# Design review of an antibody Fv against MsrB

The starting design is an antibody Fv that sits mainly on surface loops of the bacterial peptide methionine sulfoxide reductase MsrB, with its light chain reaching a neighbouring helix.

Target sequence: MADDKTLTDAEWRERLSPEQYHVLREAGTERAFTGKYDKHYDAGEYYCAGCGAKLFASDAKYNSGCGWPAFTKPAEGEAVTEHRDTSFGMVRTEVVCSNCDGHLGHVFPDGPPDAGGMRYCINSASLSFEPDDTSGDDAD

Starting design: VH: QVQLVQSGAEVKKPGASVKVSCKASGYTFDEYLMNWVRQAPGQGLEWMGEILIKFDIIYYDEKFQGRVTMTRDTSISTAYMELSRLRSDDTAVYYCARNDDEEGTQMEYWGQGTTVTVSS VL: DIQMTQSPSFLSASVGDRVTITCRASQSVRDLLAWYQQKPEKAPKRLIYKASNLDSGVPSRFSGSGSGTEFTLTISSLQPEDFATYYCQQGLLEQLTFGQGTKLEIK

Modelled complex:
Amino acid sequence: MADDKTLTDAEWRERLSPEQYHVLREAGTERAFTGKYDKHYDAGEYYCAGCGAKLFASDAKYNSGCGWPAFTKPAEGEAVTEHRDTSFGMVRTEVVCSNCDGHLGHVFPDGPPDAGGMRYCINSASLSFEPDDTSGDDAD
Amino acid sequence: QVQLVQSGAEVKKPGASVKVSCKASGYTFDEYLMNWVRQAPGQGLEWMGEILIKFDIIYYDEKFQGRVTMTRDTSISTAYMELSRLRSDDTAVYYCARNDDEEGTQMEYWGQGTTVTVSS
Amino acid sequence: DIQMTQSPSFLSASVGDRVTITCRASQSVRDLLAWYQQKPEKAPKRLIYKASNLDSGVPSRFSGSGSGTEFTLTISSLQPEDFATYYCQQGLLEQLTFGQGTKLEIK
Repeated sequence: MADDKTLTDAEWRERLSPEQYHVLREAGTERAFTGKYDKHYDAGEYYCAGCGAKLFASDAKYNSGCGWPAFTKPAEGEAVTEHRDTSFGMVRTEVVCSNCDGHLGHVFPDGPPDAGGMRYCINSASLSFEPDDTSGDDAD
Repeated sequence: QVQLVQSGAEVKKPGASVKVSCKASGYTFDEYLMNWVRQAPGQGLEWMGEILIKFDIIYYDEKFQGRVTMTRDTSISTAYMELSRLRSDDTAVYYCARNDDEEGTQMEYWGQGTTVTVSS
Repeated sequence: DIQMTQSPSFLSASVGDRVTITCRASQSVRDLLAWYQQKPEKAPKRLIYKASNLDSGVPSRFSGSGSGTEFTLTISSLQPEDFATYYCQQGLLEQLTFGQGTKLEIK
């Protein structure tokens, strides 16, 4: 397994588009309502765009109205790591990919109470999506 | 019908602050974000920042960071922009503009503008 | 910041002319680009969103094209009411930027 935590900035810039690099490595953000996964609800899994680690599943995705992809929980509890974030004059809880430390977004305690009360508000630019393969493999 | 109605013209001295209001009607105020854009006389458009109304999430242009404050009052559907430590080069027309859709590039509806004059 | 450069800054043309205004981004903004028209002492008016979609009520002589870093606004046959200043604007990341503007004057 490649050790993505040791990649140089130049190697990340070669791997990532400028948009992905800004989000994952510079802790930037896409504008609300502009991300390709904001209104995306297909069945499947979401992976870190930087390192390919599985981060979220579609069954945890919901419409929070926040303008970014929102999830009630990560795919596994250790898939993401949380840090205190005081940037932009706000106090928030940053969420990063545990495998590569790429910035993903933030988590808030205002999520659906019956799904654990948490809202993971995640940049589309930090994710890649793989749809569930439910028909093609079976139907042959 | 979407409308954005801004507060009236202001004349200020250097070092003062100004707070411009933008009252929205014709839509659900907290489902959208509000941009602030200014234009000095004879100059181009300059983005100052945006506020996501529902969640009070704010992004400022770096050159205004530390001097600008954007707020809202959802009970009266009004957004505010306050600029402090005014200088003569802050003389401009200030606009609010609603951006609402998944496309992200759109300032679809604009207020009428508020002229702020900073005279030394 | 993503820098937006419009060309030309000034354009003199006659009624009936076809004009083209270009906008270049310092990095890809995908299709997250809008075009605005502004007449003196008026708020800007959106013409084009998402690079090529005409806003409701905008005459069909206006069109937008491009993606990535290069974008074009075209007016196929100028009318007297089209003499104005035109701005492009990118909205990819948290820092929005406008082009410097193109002033279109009657020749």

Nothing here has been assayed: all structures and effects on binding are a model's predictions. Numbering is sequential along each chain, and binder residues are marked heavy or light.

The heavy chain supplies a largely hydrophobic face. L33 in CDR-H1 rests on target F33. In CDR-H2, heavy L52 lies against target F33 and W68, heavy F55 against target G65, C66 and R119, heavy I57 against target M90, and heavy Y59 against target T29 and F88. Target R31 meets both chains, forming a salt bridge with heavy E50 and touching light L96.

From CDR-L1, light R30 pairs with target E19 and hydrogen-bonds to the backbone of target T34, a residue that light L32 also touches. In CDR-L3, light L92 and L93 lean on target E19 and H22 in the helix, while light E94 hydrogen-bonds to target H22 and the backbone of target T29. Each mutant is made from, and compared with, the best design so far, called the incumbent.

1. With heavy Y32→H in place, predicted binding is about the same as for the starting design. Neither the tyrosine nor the histidine at this CDR-H1 position keeps up any contact with the target. Exchanging one ring for a smaller, more polar one probably matters little because the interface uses neither. The starting design remains the incumbent.

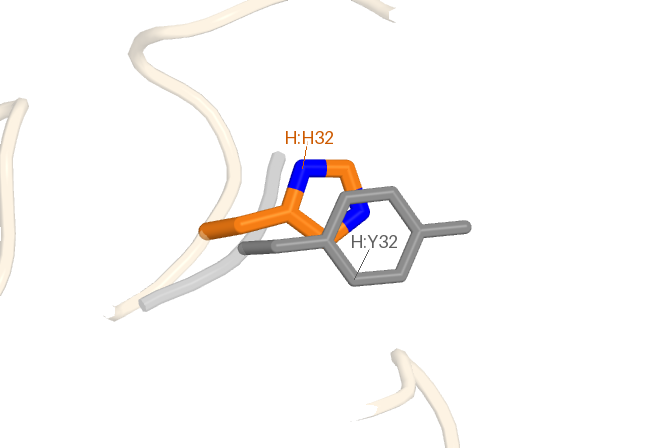
Heavy Y32→H, with the old side chain gray and the new one orange; target residues, blue in close-ups, are too distant to be drawn here. Dashes in these pictures mark polar contacts in a single prediction; the text counts only contacts that most of the models share.

2. Heavy N35→E/K54→I is predicted to impair binding severely. In the incumbent, heavy N35 in CDR-H1 grazes target R31, and heavy K54 in CDR-H2 grazes target S64. The mutant cannot be placed reliably on the target, so its contacts are unknown. A glutamate near an arginine looks attractive, but its extra length may not fit, and the isoleucine replaces a flexible, charged side chain with a branched hydrophobic one. Either change could be responsible, and both are dropped.

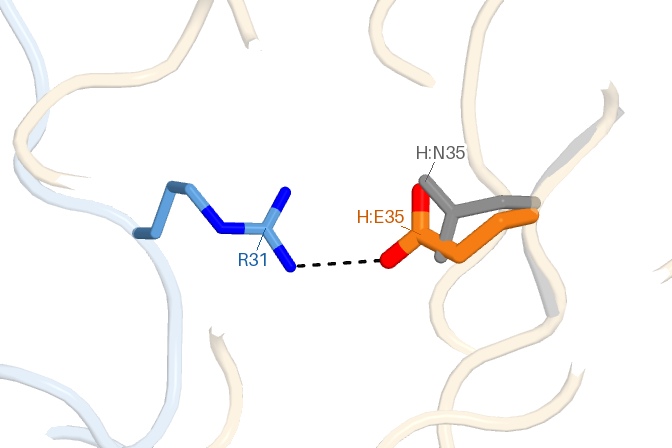
Heavy N35→E, shown with target R31.

3. It seems from the model that the heavy F55→Y mutant binds far less strongly than the incumbent. The phenylalanine in CDR-H2 lies against target G65, C66 and R119, whereas the tyrosine version finds no dependable binding position. The only difference is a hydroxyl at the tip of the ring, which suggests that this site lacks either the room or a hydrogen-bond partner for it.

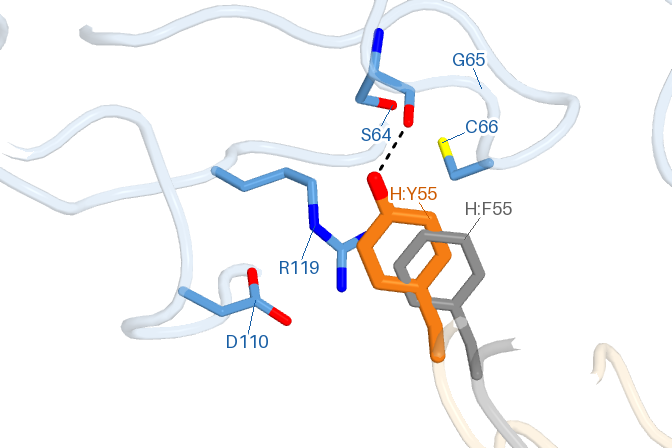
Heavy F55→Y among target S64, G65, C66, D110 and R119.

4. With heavy T105→Q in place, computed binding is stronger than for the incumbent. The threonine in CDR-H3 only brushes target R31. The glutamine makes a backbone hydrogen bond with that residue and settles against target F33 and T34, so its greater length probably helps it reach the loop. Elsewhere, heavy I57 and Y59 gain contact with target W68, light G91 gains a backbone hydrogen bond with target R31, and heavy F55 loses touch with target R119. Some of the benefit may come from this wider adjustment. The mutant becomes the incumbent.

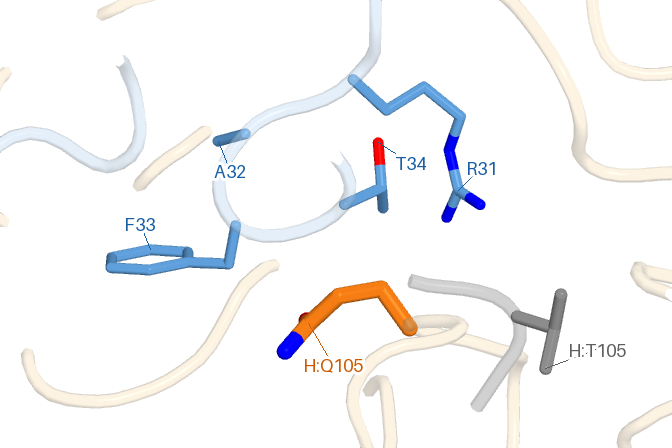
Heavy T105→Q beside target R31, A32, F33 and T34.

5. Light L92→V on the target: a large predicted impairment. Leucine and valine at this CDR-L3 position both rest against target E19, and the only other difference is a new contact between heavy L52 and target A32. The contacts do not explain the loss. Valine is shorter and branches next to the backbone, so it might disturb the loop's shape, but that is conjecture. The leucine stays.

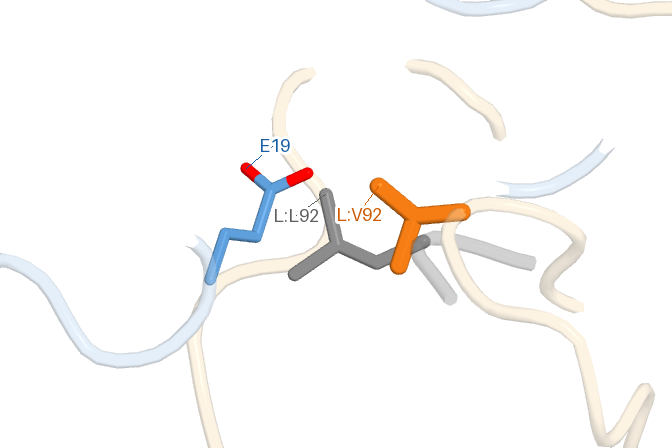
Light L92→V, shown with target E19.

6. The light Q27→I/Q95→P mutant appears, in the model, to bind much less strongly than the incumbent. Beforehand, light Q27 in CDR-L1 touches target P18, and light Q95 in CDR-L3 has no lasting target contact. Afterwards there is no trustworthy arrangement to inspect. Proline restricts the backbone and removes an amide hydrogen, which could distort the loop next to light E94 and its hydrogen bonds. The changes are not separated here, however, and the pair is discarded.

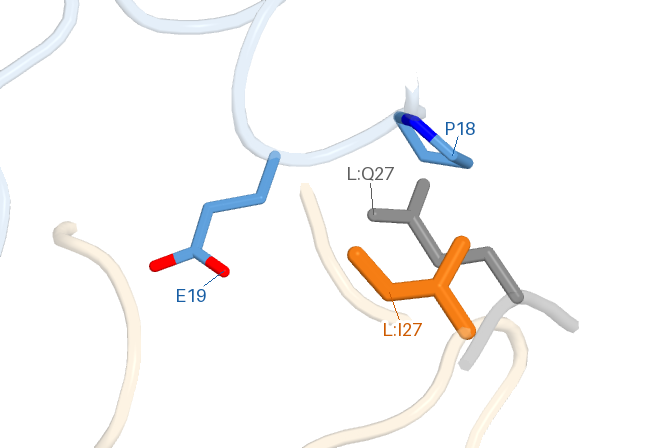
Light Q27→I near target P18 and E19.

7. With light E94→Y in place, binding is expected to be far weaker than for the incumbent. The glutamate fits against target H22 and T29, hydrogen-bonding to the histidine and to the threonine's backbone, partly through its own main chain. The mutant has no convincing placement. A bulky, neutral ring is probably unable to reproduce the carboxylate's bonds in this polar spot between helix and loop.

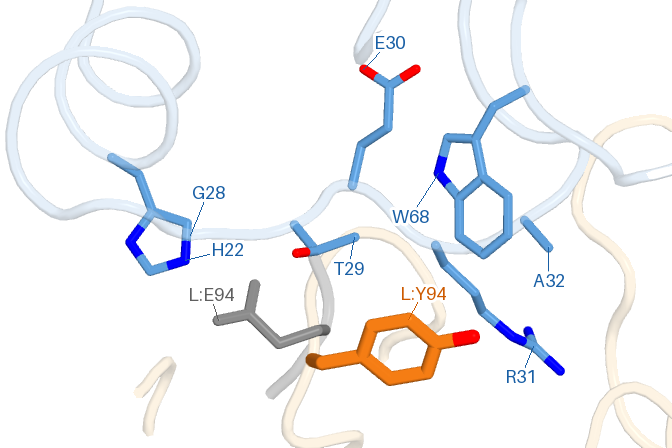
Light E94→Y with target H22, G28, T29, E30, R31, A32 and W68.

8. Heavy E50→Y on the target: a severe impairment, by prediction. The glutamate in CDR-H2 forms the salt bridge with target R31, and with tyrosine there the model cannot settle on a complex. The change removes the arginine's countercharge and adds a large ring near where the two chains meet. Both effects plausibly hurt, and the incumbent stands.

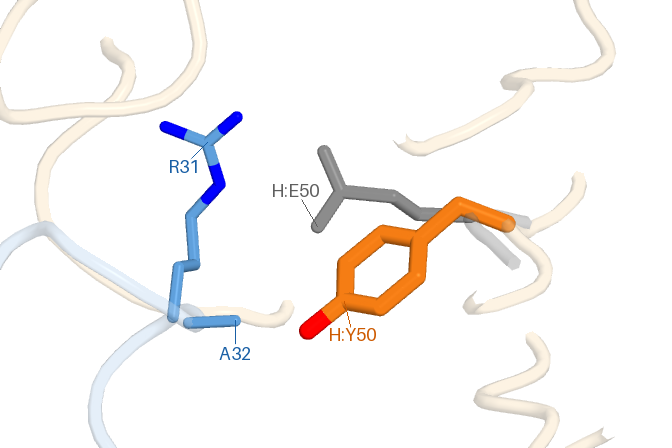
Heavy E50→Y, with the mutant laid onto the earlier design's pose, beside target R31 and A32.

9. It seems that the light E94→N mutant, as modelled, binds far less strongly than the incumbent. No reliable pose emerges to show what becomes of the bonds to target H22 and T29. Asparagine is polar and compact, so excess bulk cannot be the only way to fail here. Being shorter and neutral, it may lack the reach or the charge that glutamate provides.

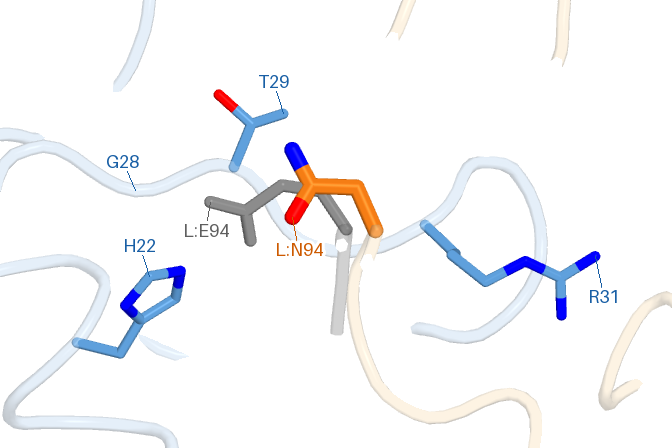
Light E94→N with target H22, G28, T29 and R31.

10. With heavy L52→I in place, predicted binding is weaker than for the incumbent. In the incumbent this CDR-H2 leucine only skims target A32, F33, C66 and W68. Isoleucine sits more firmly against target A32 and W68, while across the interface light L93 loses a contact with target E19. Moving the side-chain branch may shift how the Fv is seated, so closer local packing need not improve the whole. The leucine is retained.

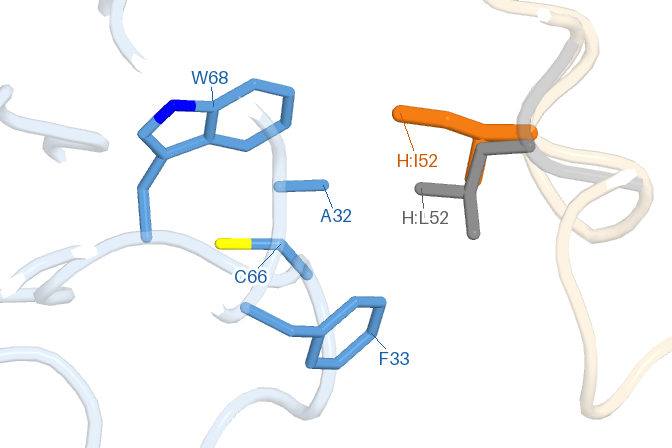
Heavy L52→I among target A32, F33, C66 and W68.

11. Heavy L52→A/light L92→T is computed to be a major impairment. The heavy leucine lies lightly over the hydrophobic patch around target F33 and W68, the light leucine rests on target E19, and the mutant cannot be positioned with confidence. Alanine may leave a gap over the patch. Threonine branches like the valine that fares badly in mutant 5, so the light change might be enough by itself, but the blame cannot be assigned.

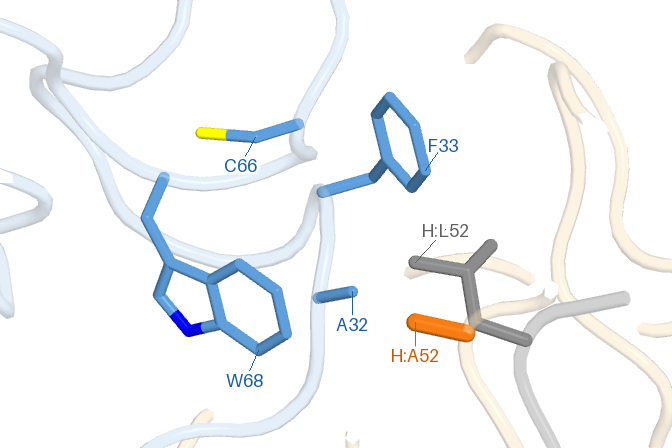
Heavy L52→A among target A32, F33, C66 and W68.

12. The model suggests that the heavy N99→D/light Q27→I mutant binds more strongly than the incumbent. In CDR-H3, heavy N99 hardly reaches target R31, whereas the similarly sized aspartate forms a salt bridge with it. Light I27 rests on target P18 as the glutamate does, offering a nonpolar surface to the proline ring. Light G91 loses its backbone hydrogen bond with target R31, and light L93 its contact with target E19. The new charge pair is a plausible source of the gain, though neither change is tested alone. Both are carried forward in the new incumbent.

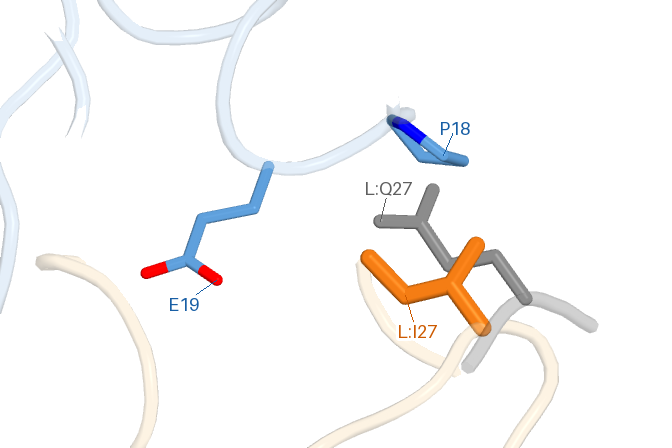
Light Q27→I, shown with target P18 and E19.

13. With heavy F55→M in place, modelled binding is about the same as for the incumbent. The phenylalanine covers target G65 and C66, and methionine keeps only the contact with the cysteine. Taken with mutant 3, this suggests that the site accepts a flexible nonpolar side chain more readily than a ring with a polar tip. The change is not kept.

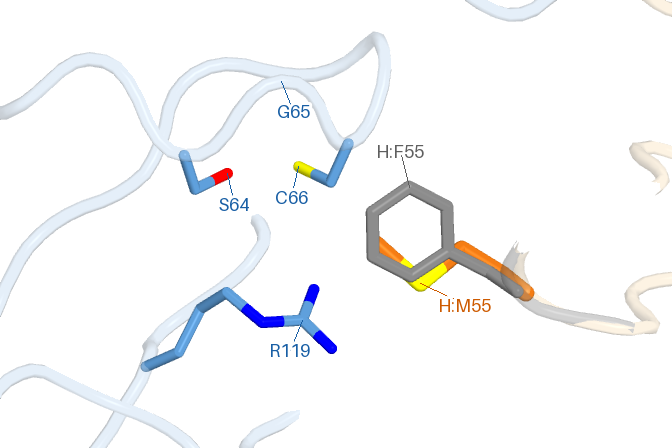
Heavy F55→M with target S64, G65, C66 and R119.

14. Heavy E50→Q on the target: a large computed impairment. The salt bridge with target R31 disappears, and the Fv adopts a different pose in which the glutamine hydrogen-bonds to target K39. Glutamine has nearly the shape of glutamate but no charge. As in mutant 8, the likely lesson is that a negative charge here helps hold the Fv at its site.

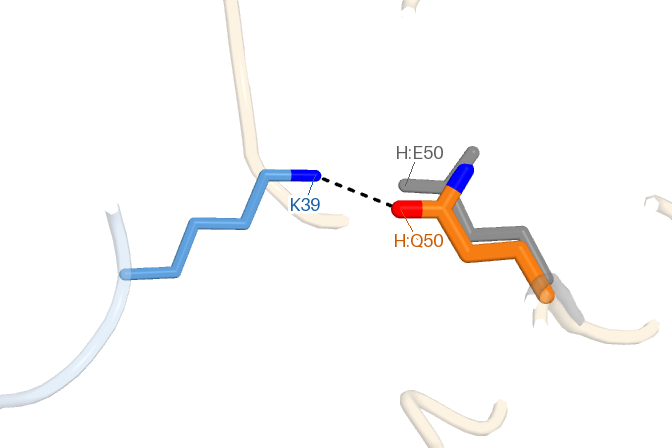
Heavy E50→Q, with the old binder laid onto the new pose, beside target K39.

15. It seems from the prediction that the light L92→R/E94→T mutant binds much less strongly than the incumbent. In the incumbent, light L92 touches target E19 and shares a main-chain hydrogen bond with target R31, while light E94 holds target H22 and T29. Arginine could in principle pair with target E19, but no dependable complex emerges to support that idea. Both positions have already proved sensitive to single changes, so either could account for the loss.

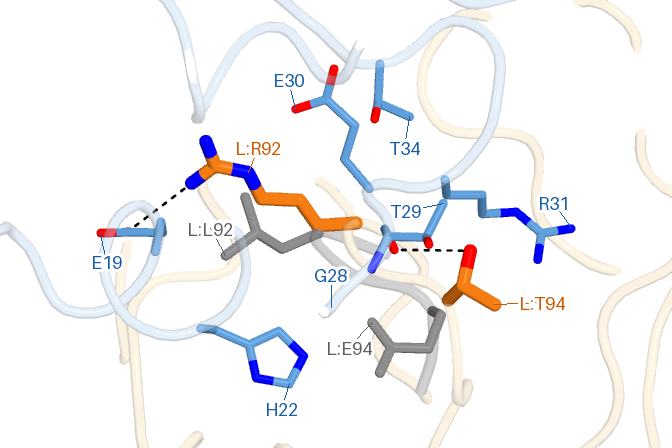
Light L92→R/E94→T with target E19, H22, G28, T29, E30, R31 and T34.

16. With light E94→S in place, predicted binding is far weaker than for the incumbent. Serine keeps the hydrogen bonds to the backbone of target T29, but loses the bond to target H22 and the packing against both residues. Holding the target's backbone is apparently not enough. Together with the tyrosine and asparagine mutants, this points to a need for glutamate's combination of length and carboxylate to engage the histidine.

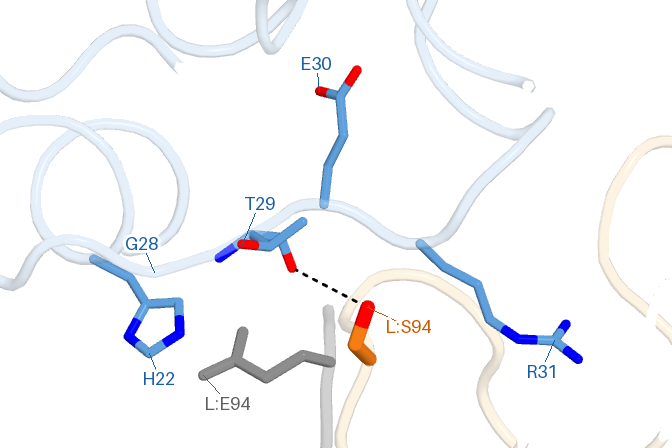
Light E94→S with target H22, G28, T29, E30 and R31.

17. Heavy E50→D on the target: a predicted improvement. Aspartate keeps the salt bridge with target R31 on a side chain one methylene shorter. That arginine also gains a hydrogen bond with heavy N35 and contact with heavy Q106, while heavy L52 takes over from heavy L33 against target F33. Unlike tyrosine and glutamine, aspartate preserves the charge, and its smaller size may let the arginine nestle more closely among its neighbours. The change is kept.

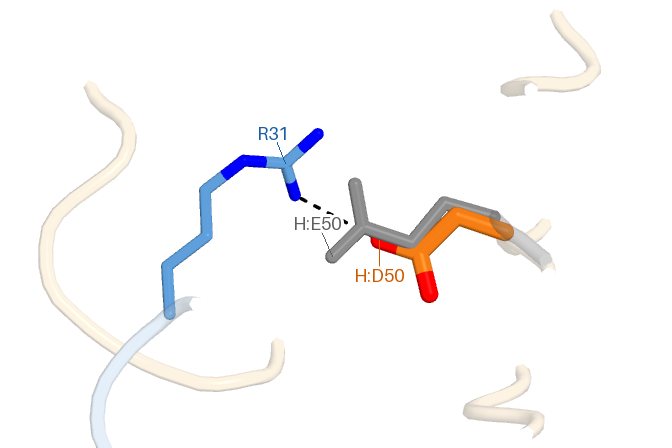
Heavy E50→D, shown with target R31.

The best design overall is mutant 17, which carries heavy E50→D/N99→D/T105→Q and light Q27→I. It is predicted to bind far more strongly than the starting design, and its interface is modelled with confidence.

Final design: VH: QVQLVQSGAEVKKPGASVKVSCKASGYTFDEYLMNWVRQAPGQGLEWMGDILIKFDIIYYDEKFQGRVTMTRDTSISTAYMELSRLRSDDTAVYYCARDDDEEGQQMEYWGQGTTVTVSS VL: DIQMTQSPSFLSASVGDRVTITCRASISVRDLLAWYQQKPEKAPKRLIYKASNLDSGVPSRFSGSGSGTEFTLTISSLQPEDFATYYCQQGLLEQLTFGQGTKLEIK

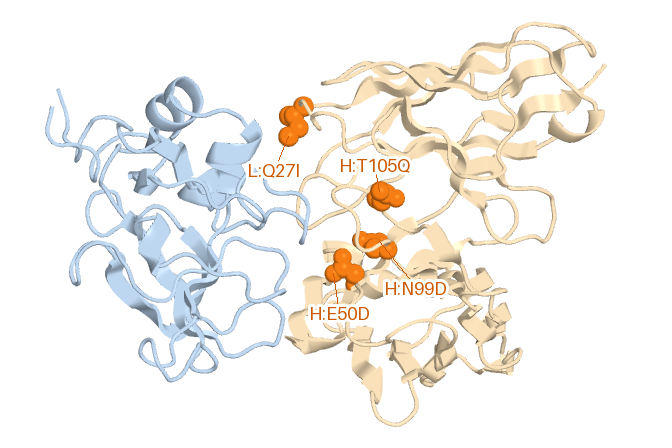
The whole final complex, with the target pale blue, the binder pale orange and the side chains that differ from the start as orange spheres.

The predictions favor a binder built around target R31. Short acidic side chains at heavy 50 and 99 pair with it, heavy N35 adds a hydrogen bond, and heavy Q106 and light L96 lie against it. Glutamine is preferred to threonine at heavy 105, although it is not among the final design's main contacts. On the light chain, the predictions favor glutamate at 94 to link target H22 and T29, and leucine at 92 against target E19. Light R30 pairs with that same target glutamate, and isoleucine is accepted at light 27 beside target P18.

The patch formed by target F33, C66, W68 and M90 is best served, among the options tried, by nonpolar CDR-H2 side chains: leucine at heavy 52 and phenylalanine or methionine at heavy 55, alongside the unvaried heavy I57. The predictions argue against neutralizing heavy 50, replacing light E94, adding a hydroxyl to heavy F55, or putting side chains that branch next to the backbone at heavy 52 or light 92. Glutamate at heavy 35, isoleucine at heavy 54 and proline at light 95 are also suspect, though each appears only in a double mutant.